Nanobody variants against a STAS domain-containing protein

The target is a STAS domain-containing protein: MTDAIELPSVLDLVAAPGLLENFLQRRGHDLILDAGQVQRVGGQCLQVLLAAHAAWAADGHNLLLQNPSEPFIDMLALMGLSPDELTHHVSAKNGETEQ

The starting nanobody, numbered sequentially like the target, is: QVQLQESGGGLVQPGGSLRLSCAASGFIFEDDLMFWVRQAPEKGLEWVSTTNWDGSITYYKDSVKGRFTVSRDNAKNTLYLQMNSLKPEDAAQYYCARMQDGPEDYSSSEYRGQGTQVTVSS

The two are predicted to dock like this:
């Protein structure tokens, strides 16, 4: 099953608990994050995003990121991260071939 | 004024160890997520490790997991990176970095220090 979360425009200290709860509720399933409205990322929310990456990778489920906004990309780049490093792609190799 | 000063780099042989330190001032150190990042010649900035406010949770890039250990001493406002089993691909300028949580402090001041050079002879 694939769920989706629209990330809020401000991912700061106040947003961190809600973001964590969203991930906990959806753990064990494929998940899509939409970062198109993100204007700011704080340290605690970045920690939650890194934790989610580790958890989805351990579970072997897709964690995908769509529409990363320029502010989102720029904030990650300050720490040497790209949006791809917050994702996990499972199995189905290139092309999403189903037989 | 926020200041971060890395130290502890040097020249080591493959398989060797180094311990990097990052002295922090000008902010409440224990409130911030701290990062180690590195940059090798002709390469972009690369994330290495992150630790939470009290050091109880740590994250590592896969290529260094099991070899590097990040820690912090909040009483001394210092971040550390213990690097073991060093490889030639670990050679880089290493920086500590912080990322603030509060929107009012989210300016051009969330910085890395000047870095410390790690060289691994081949």
């Amino acid at each position: 099953m694939t769920d989706a979360i629209e990330l809020p425009s401000v991912l700061d200290l106040v947003a961190a608990p809600g973001l964590l709860e969203n991930f906990l509720q959806r753990r064990g399933h494929d998940l899509i994050l939409d970062a198109g409205q993100v204007q700011r990322v704080g340290g605690q929310c970045l920690q939650v995003l890194l934790a989610a990456h580790a958890a989805w990778a351990a579970d072997g489920h897709n964690l995908l990121l769509q529409n990363p906004s320029e502010p989102f990309i720029d904030m990650l780049a300050l720490m040497g991260l790209s949006p791809d490093e917050l994702t996990h792609h499972v199995s189905a190799k290139n092309g999403e071939t189903e037989q | 004024q926020v200041q971060l000063q890395e130290s502890g780099g040097g020249l080591v042989q493959p398989g060797g160890s180094l311990r990097l330190s990052c002295a922090a001032s000008g902010f409440i150190f224990e409130d911030d997520l701290m990062f180690w990042v590195r940059q090798a010649p002709e390469k972009g900035l690369e994330w290495v490790s992150t630790t939470n406010w009290d050091g109880s949770i740590t994250y590592y890039k896969d290529s260094v997991k099991g070899r590097f250990t990040v820690s912090r001493d909040n009483a001394k406002n210092t971040l550390y990176l213990q690097m073991n089993s060093l490889k030639p691909e670990d050679a880089a300028q290493y920086y500590c970095a912080r990322m603030q949580d509060g929107p009012e402090d989210y300016s051009s001041s969330e910085y890395r220090g000047q870095g410390t050079q790690v060289t691994v002879s081949s």

Every structure and binding outcome described here is predicted by computation, and none is measured.

Problem: The binder's Phe35, in CDR1, rests against target Leu46 and Met79. What does the mutation F35L do?

Solution: Predicted affinity decreases sharply, and the starting design remains the incumbent, the best so far. The variant has no reliable bound structure. Leucine is still hydrophobic, so the ring's size and flat shape probably matter.

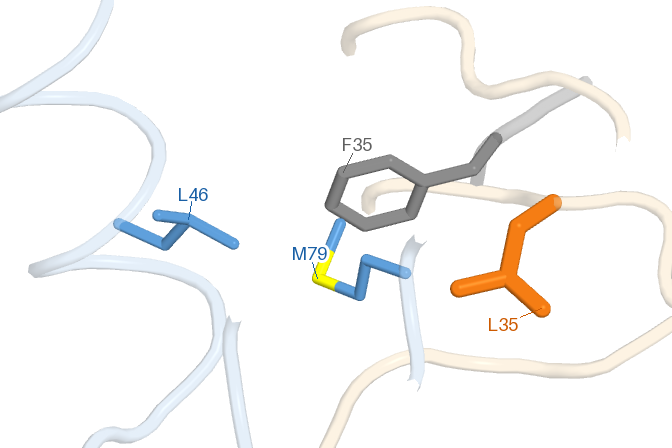
F35L beside target Leu46 and Met79, with the old side chain gray, the new one orange and target residues blue. Here and below, any dashes link polar atoms that lie close in one sampled model; the text follows the consensus of the predictions, so the two can differ.

Problem: Gln100, in the binder's CDR3, grazes target Gly42 and Gly43. How does Q100H fare?

Solution: Predicted affinity is about the same, and the incumbent stays. Histidine skims the same glycines, apparently adding little.

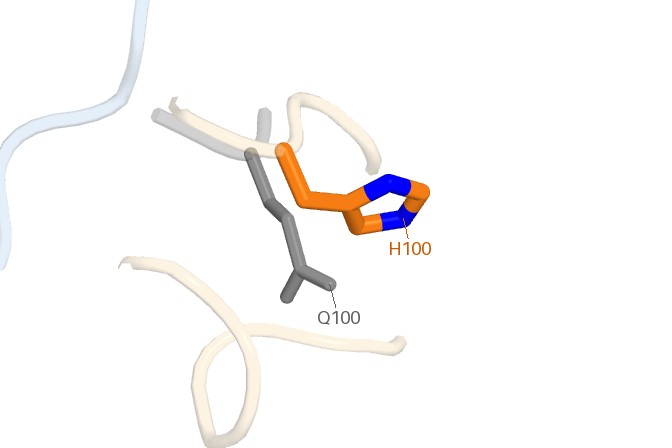
Q100H, with no target residue near enough to be drawn.

Problem: CDR3's Met99 nestles among target Gly42, Gly43, Leu46, Met75 and Met79. What follows from M99T?

Solution: The mutation is expected to hurt greatly and is dropped. No convincing complex emerges. Short, branched and polar, threonine probably cannot cover this nonpolar patch as flexible methionine does.

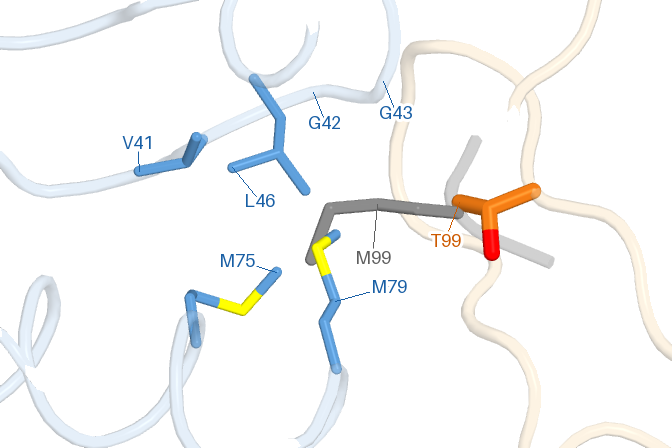
M99T among target Val41, Gly42, Gly43, Leu46, Met75 and Met79.

Problem: Tyr106 in CDR3 lies against target Arg40, Val41, Gly42 and Met75. What is the effect of Y106T?

Solution: Predicted binding hardly changes, and tyrosine is kept. Threonine makes no lasting contact, which suggests that the ring contributes little despite touching the target.

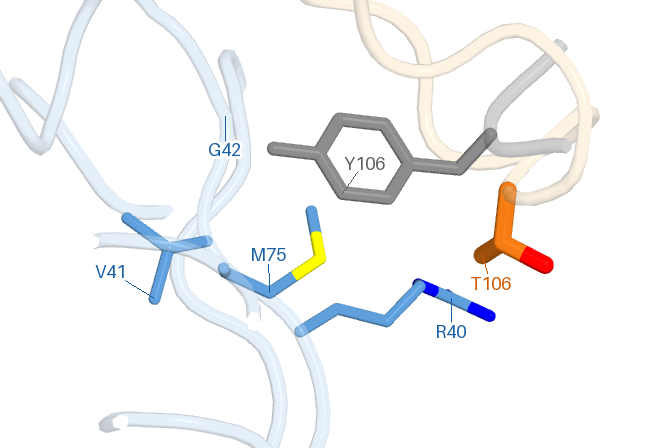
Y106T near target Arg40, Val41, Gly42 and Met75.

Problem: Binder Phe35 and Met99 share target Leu46 and Met79, while binder Gln100 brushes target Gly42 and Gly43. What happens with F35M, M99P and Q100S together?

Solution: This is a far poorer predicted binder, with no dependable placement on the target. Losing the ring or constraining CDR3 with proline could be responsible, but the mutations cannot be judged separately.

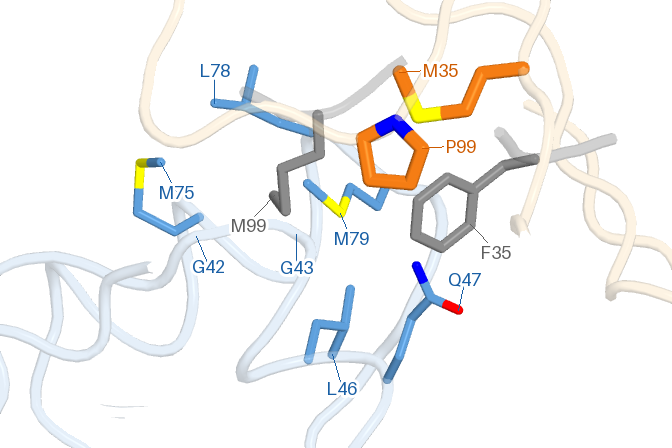
M99P and F35M with target residues including Leu46, Met75 and Met79.

Problem: In CDR2, Thr50 lightly touches target Leu50 and Ile57 grazes target Gln47, while CDR3's Met99 covers the patch around target Leu46. How does the combination T50F, I57L and M99H compare?

Solution: Predicted affinity decreases steeply, so the start remains the incumbent. The bound arrangement is uncertain. Polar histidine may suit the patch badly, or phenylalanine may crowd the interface.

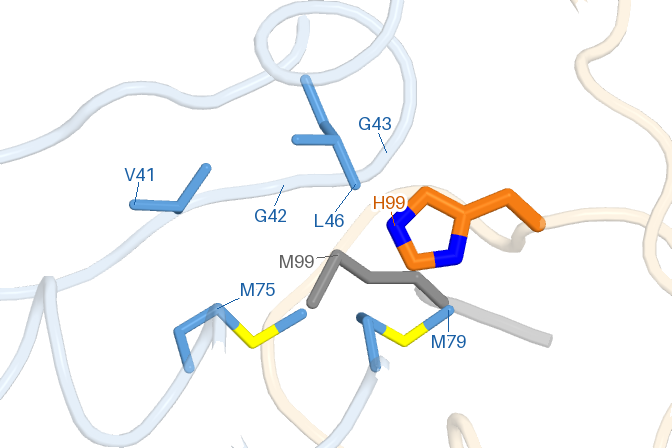
M99H amid target Val41, Gly42, Gly43, Leu46, Met75 and Met79.

Problem: Glu110 in CDR3 leans on target Leu78. What does shortening it through E110D do?

Solution: It is expected neither to help nor to hurt, and is not kept. Aspartate has no steady partner on the target, so the old contact seems dispensable.

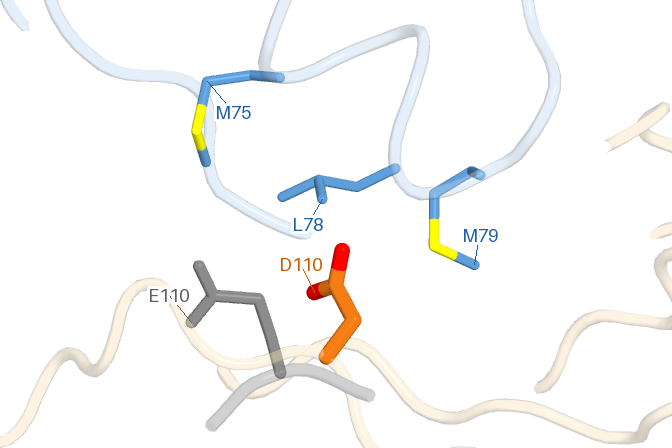
E110D near target Met75, Leu78 and Met79.

Problem: CDR1's Leu33 sits against target Gly43 and Gln47. How does L33N turn out?

Solution: The variant is a much poorer predicted binder and is set aside. Its position on the target is unresolved. Asparagine is similar in size but polar, and burying its amide is probably costly.

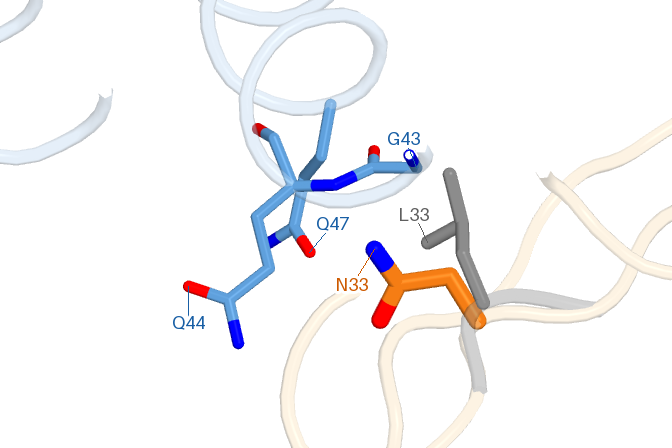
L33N overlaid beside target Gly43, Gln44 and Gln47.

Problem: Binder Ile57 grazes target Gln47, and binder Gln100 skims target Gly42 and Gly43. CDR3's Asp101 touches target Leu13, Gly43 and Gln44, hydrogen bonding to the backbone of the latter two. What do I57E, Q100H and D101N do together?

Solution: Predicted affinity increases greatly, and this variant becomes the incumbent. Glu57 still only grazes target Gln47 and Asn101 lightly touches target Leu13 and Gln44, but His100 forms a backbone-to-backbone hydrogen bond with target Gly43. Elsewhere, binder Asn52 and Trp53 gain contact with target Gln47, and binder Tyr111 with target Met79. Removing a charge from a close-fitting site may let the loops settle better. Q100H alone is neutral, however, and no single mutation can take the credit.

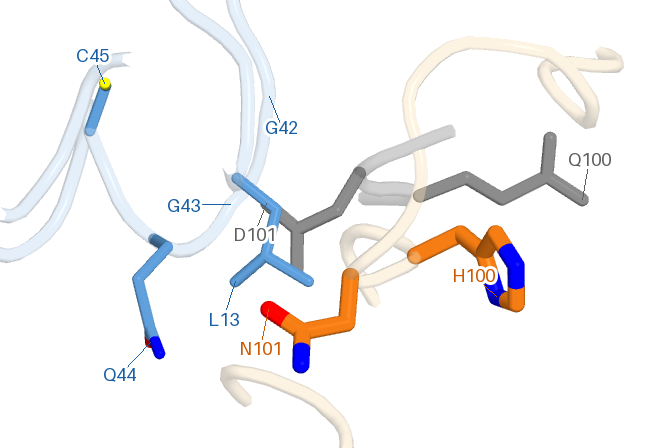
D101N and Q100H with target Leu13, Gly42, Gly43, Gln44 and Cys45.

Problem: The new incumbent's Asn52, in CDR2, meets target Gln47. What comes of N52I?

Solution: Predicted affinity holds roughly level, and asparagine stays. Isoleucine keeps the contact with target Gln47 while binder Trp53 loses it, so extra hydrophobicity seems to bring no net gain.

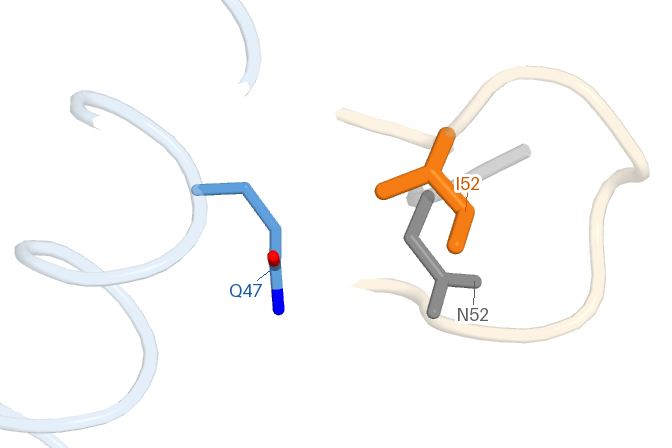
N52I beside target Gln47.

Problem: Binder Phe35 contacts target Leu46 and Met79, binder Asn52 meets target Gln47, and binder Asn101 brushes target Leu13 and Gln44. What about F35Y, N52I and N101D?

Solution: Together they are expected to hurt badly and are discarded. No trustworthy complex is predicted. Since N52I alone is neutral, suspicion falls on the hydroxyl added at a nonpolar site or the restored negative charge.

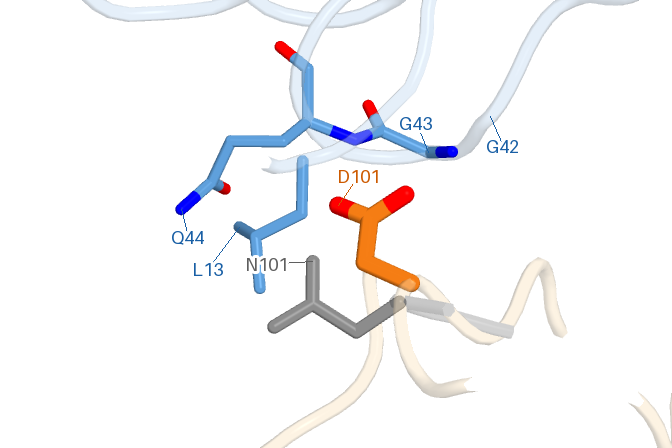
N101D overlaid near target Leu13, Gly42, Gly43 and Gln44.

Problem: Among the binder's aromatics, Phe35 lies on target Leu46 and Met79, Trp53 on target Gln44 and Gln47, and Tyr111 on target Leu78 and Met79. How does a variant with F35L, W53Y and Y111G fare?

Solution: It is a far poorer predicted binder than the incumbent and cannot be placed reliably. F35L is very damaging alone in the starting design and may suffice to explain this, leaving the other two effects unknown.

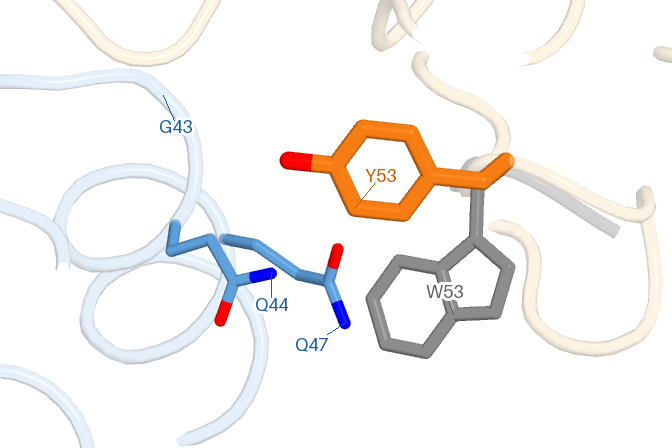
W53Y beside target Gly43, Gln44 and Gln47.

Problem: Ala97, at the base of CDR3, touches target Met79. What does the larger side chain of A97L bring?

Solution: Predicted affinity decreases greatly, so alanine stays. Leucine still reaches target Met79, but binder Val37 and Tyr111 no longer do. The added bulk probably wedges apart the pocket around that methionine.

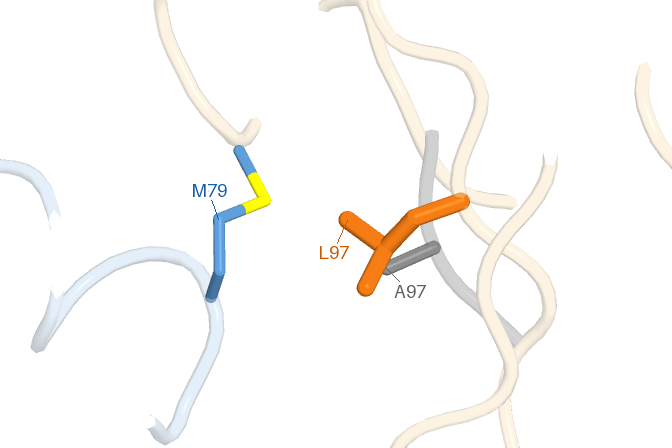
A97L next to target Met79.

Problem: In the incumbent, binder Thr50 rests against target Leu50. What does T50F do on its own?

Solution: It is expected to hurt severely and is not adopted. Phenylalanine contacts target Leu50, but binder Tyr59 loses its own contact there, while binder Trp47 gains a hydrogen bond to target Glu85. The ring likely disturbs the fit by more than that bond repays.

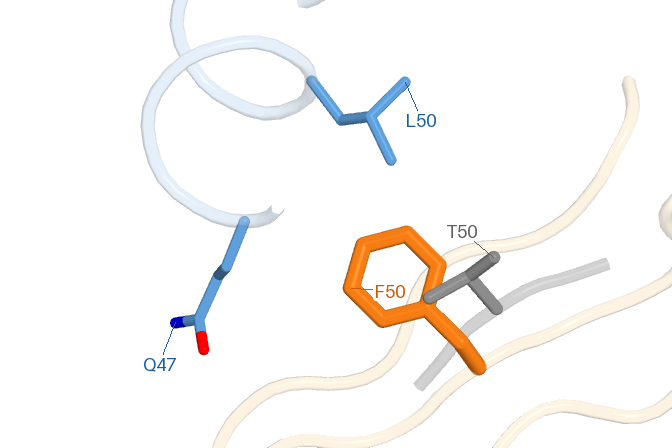
T50F with target Gln47 and Leu50.

Problem: CDR3's Pro103 skims target Asp12 and Arg40, binder Phe35 contacts target Leu46 and Met79, and binder Asn52 meets target Gln47. What results from F35N, N52P and P103N?

Solution: The result is a much poorer predicted binder, and the incumbent stands. No clear binding mode appears. A polar replacement for Phe35 is a plausible cause, though adding one proline and removing another could also reshape the loops.

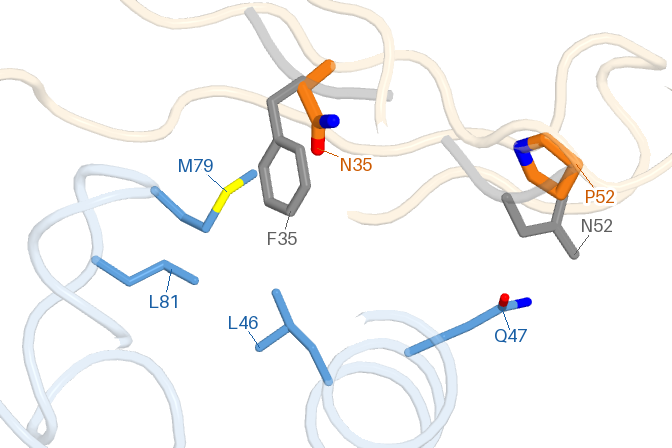
F35N and N52P with target Leu46, Gln47, Met79 and Leu81.

Problem: Glu104 in CDR3 only just reaches target Arg40. How does E104D compare?

Solution: Predicted affinity is essentially unchanged, and glutamate is retained. Aspartate makes no stable contact, binder Asn52 leaves target Gln47, and binder Tyr111 leaves target Met79. The contacts do not explain why these losses cost so little.

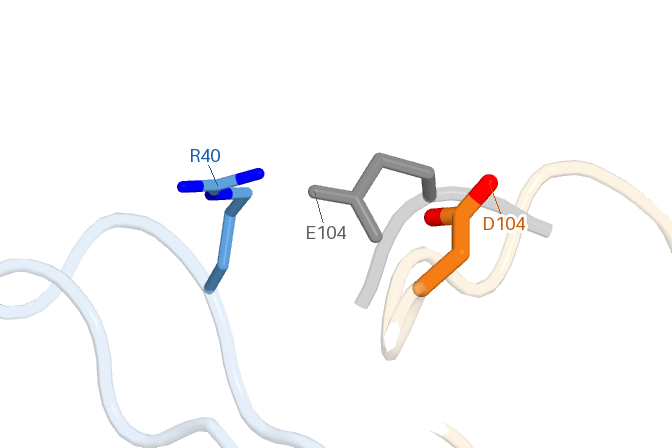
E104D near target Arg40.

Problem: Binder Asn52 sits against target Gln47. What happens with N52R?

Solution: This mutation is expected to help, and the variant becomes the incumbent. Arginine touches the same glutamine, so the contacts alone do not explain the gain. Its long chain and polar tip may suit that neighbor better than short asparagine or nonpolar isoleucine.

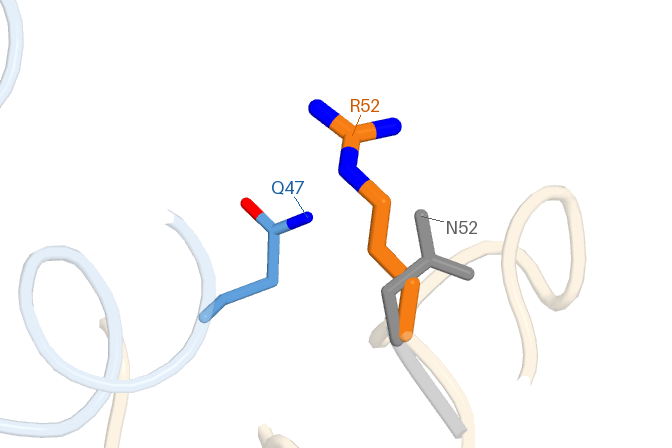
N52R beside target Gln47.

Problem: Gly102 in CDR3 makes glancing contact with target Leu13. What does adding a side chain through G102D do?

Solution: Predicted affinity increases, and the mutation is kept. Asp102 presses against target Leu13 and hydrogen bonds to its backbone. Binder Asn101 gains contact with that leucine and a backbone hydrogen bond with target Gly43, and binder Met99 reaches target Met75, though binder Tyr59 loses target Ala54. Firmer anchoring of the loop probably outweighs the nearby like charge of target Asp12.

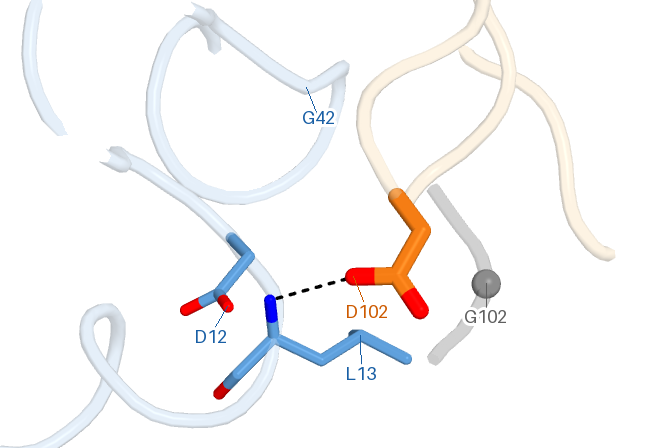
G102D overlaid beside target Asp12, Leu13 and Gly42.

The best design overall carries N52R, I57E, Q100H, D101N and G102D. It is a far better predicted binder than the start, with a confidently modelled interface. Its sequence is: QVQLQESGGGLVQPGGSLRLSCAASGFIFEDDLMFWVRQAPEKGLEWVSTTRWDGSETYYKDSVKGRFTVSRDNAKNTLYLQMNSLKPEDAAQYYCARMHNDPEDYSSSEYRGQGTQVTVSS

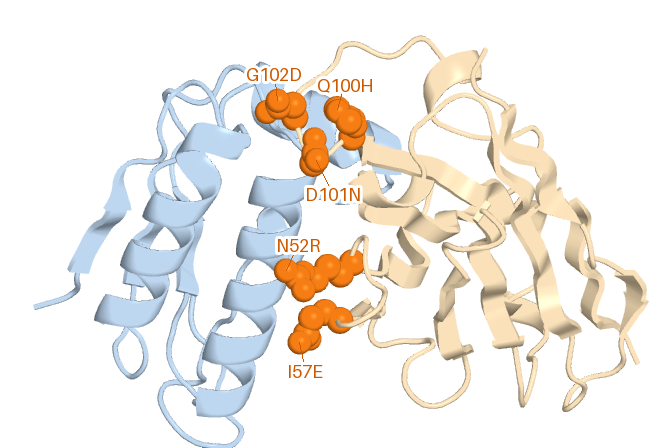
The whole final complex, with the target pale blue, the binder pale orange and side chains that differ from the start as orange spheres.

Against this target, the predictions favor a closely fitted hydrophobic core, with binder Phe35 and Met99 on target Leu46 and Met79, and nonpolar binder Leu33 alongside. Small side chains at binder positions 97 and 50 appear to leave room for Val37 and Tyr111 around target Met79, and for Tyr59 at target Leu50. In the framework, Trp47 hydrogen bonds through its backbone to target Gly80 and Lys61 forms a salt bridge with target Glu85, though neither is tested by mutation.

Around that core, the predictions favor arginine at binder position 52, facing target Gln47, and a CDR3 that hydrogen bonds to the target's backbone at Leu13, Gly43 and Gln44. Binder Asp102 is supported by a single mutation, whereas His100 and uncharged Asn101 are supported only as a set with Glu57. Binder positions 104, 106 and 110 tolerate the smaller residues tried. The changes to avoid are replacing Phe35 or Met99, making position 33 polar, and adding bulk at position 50 or 97.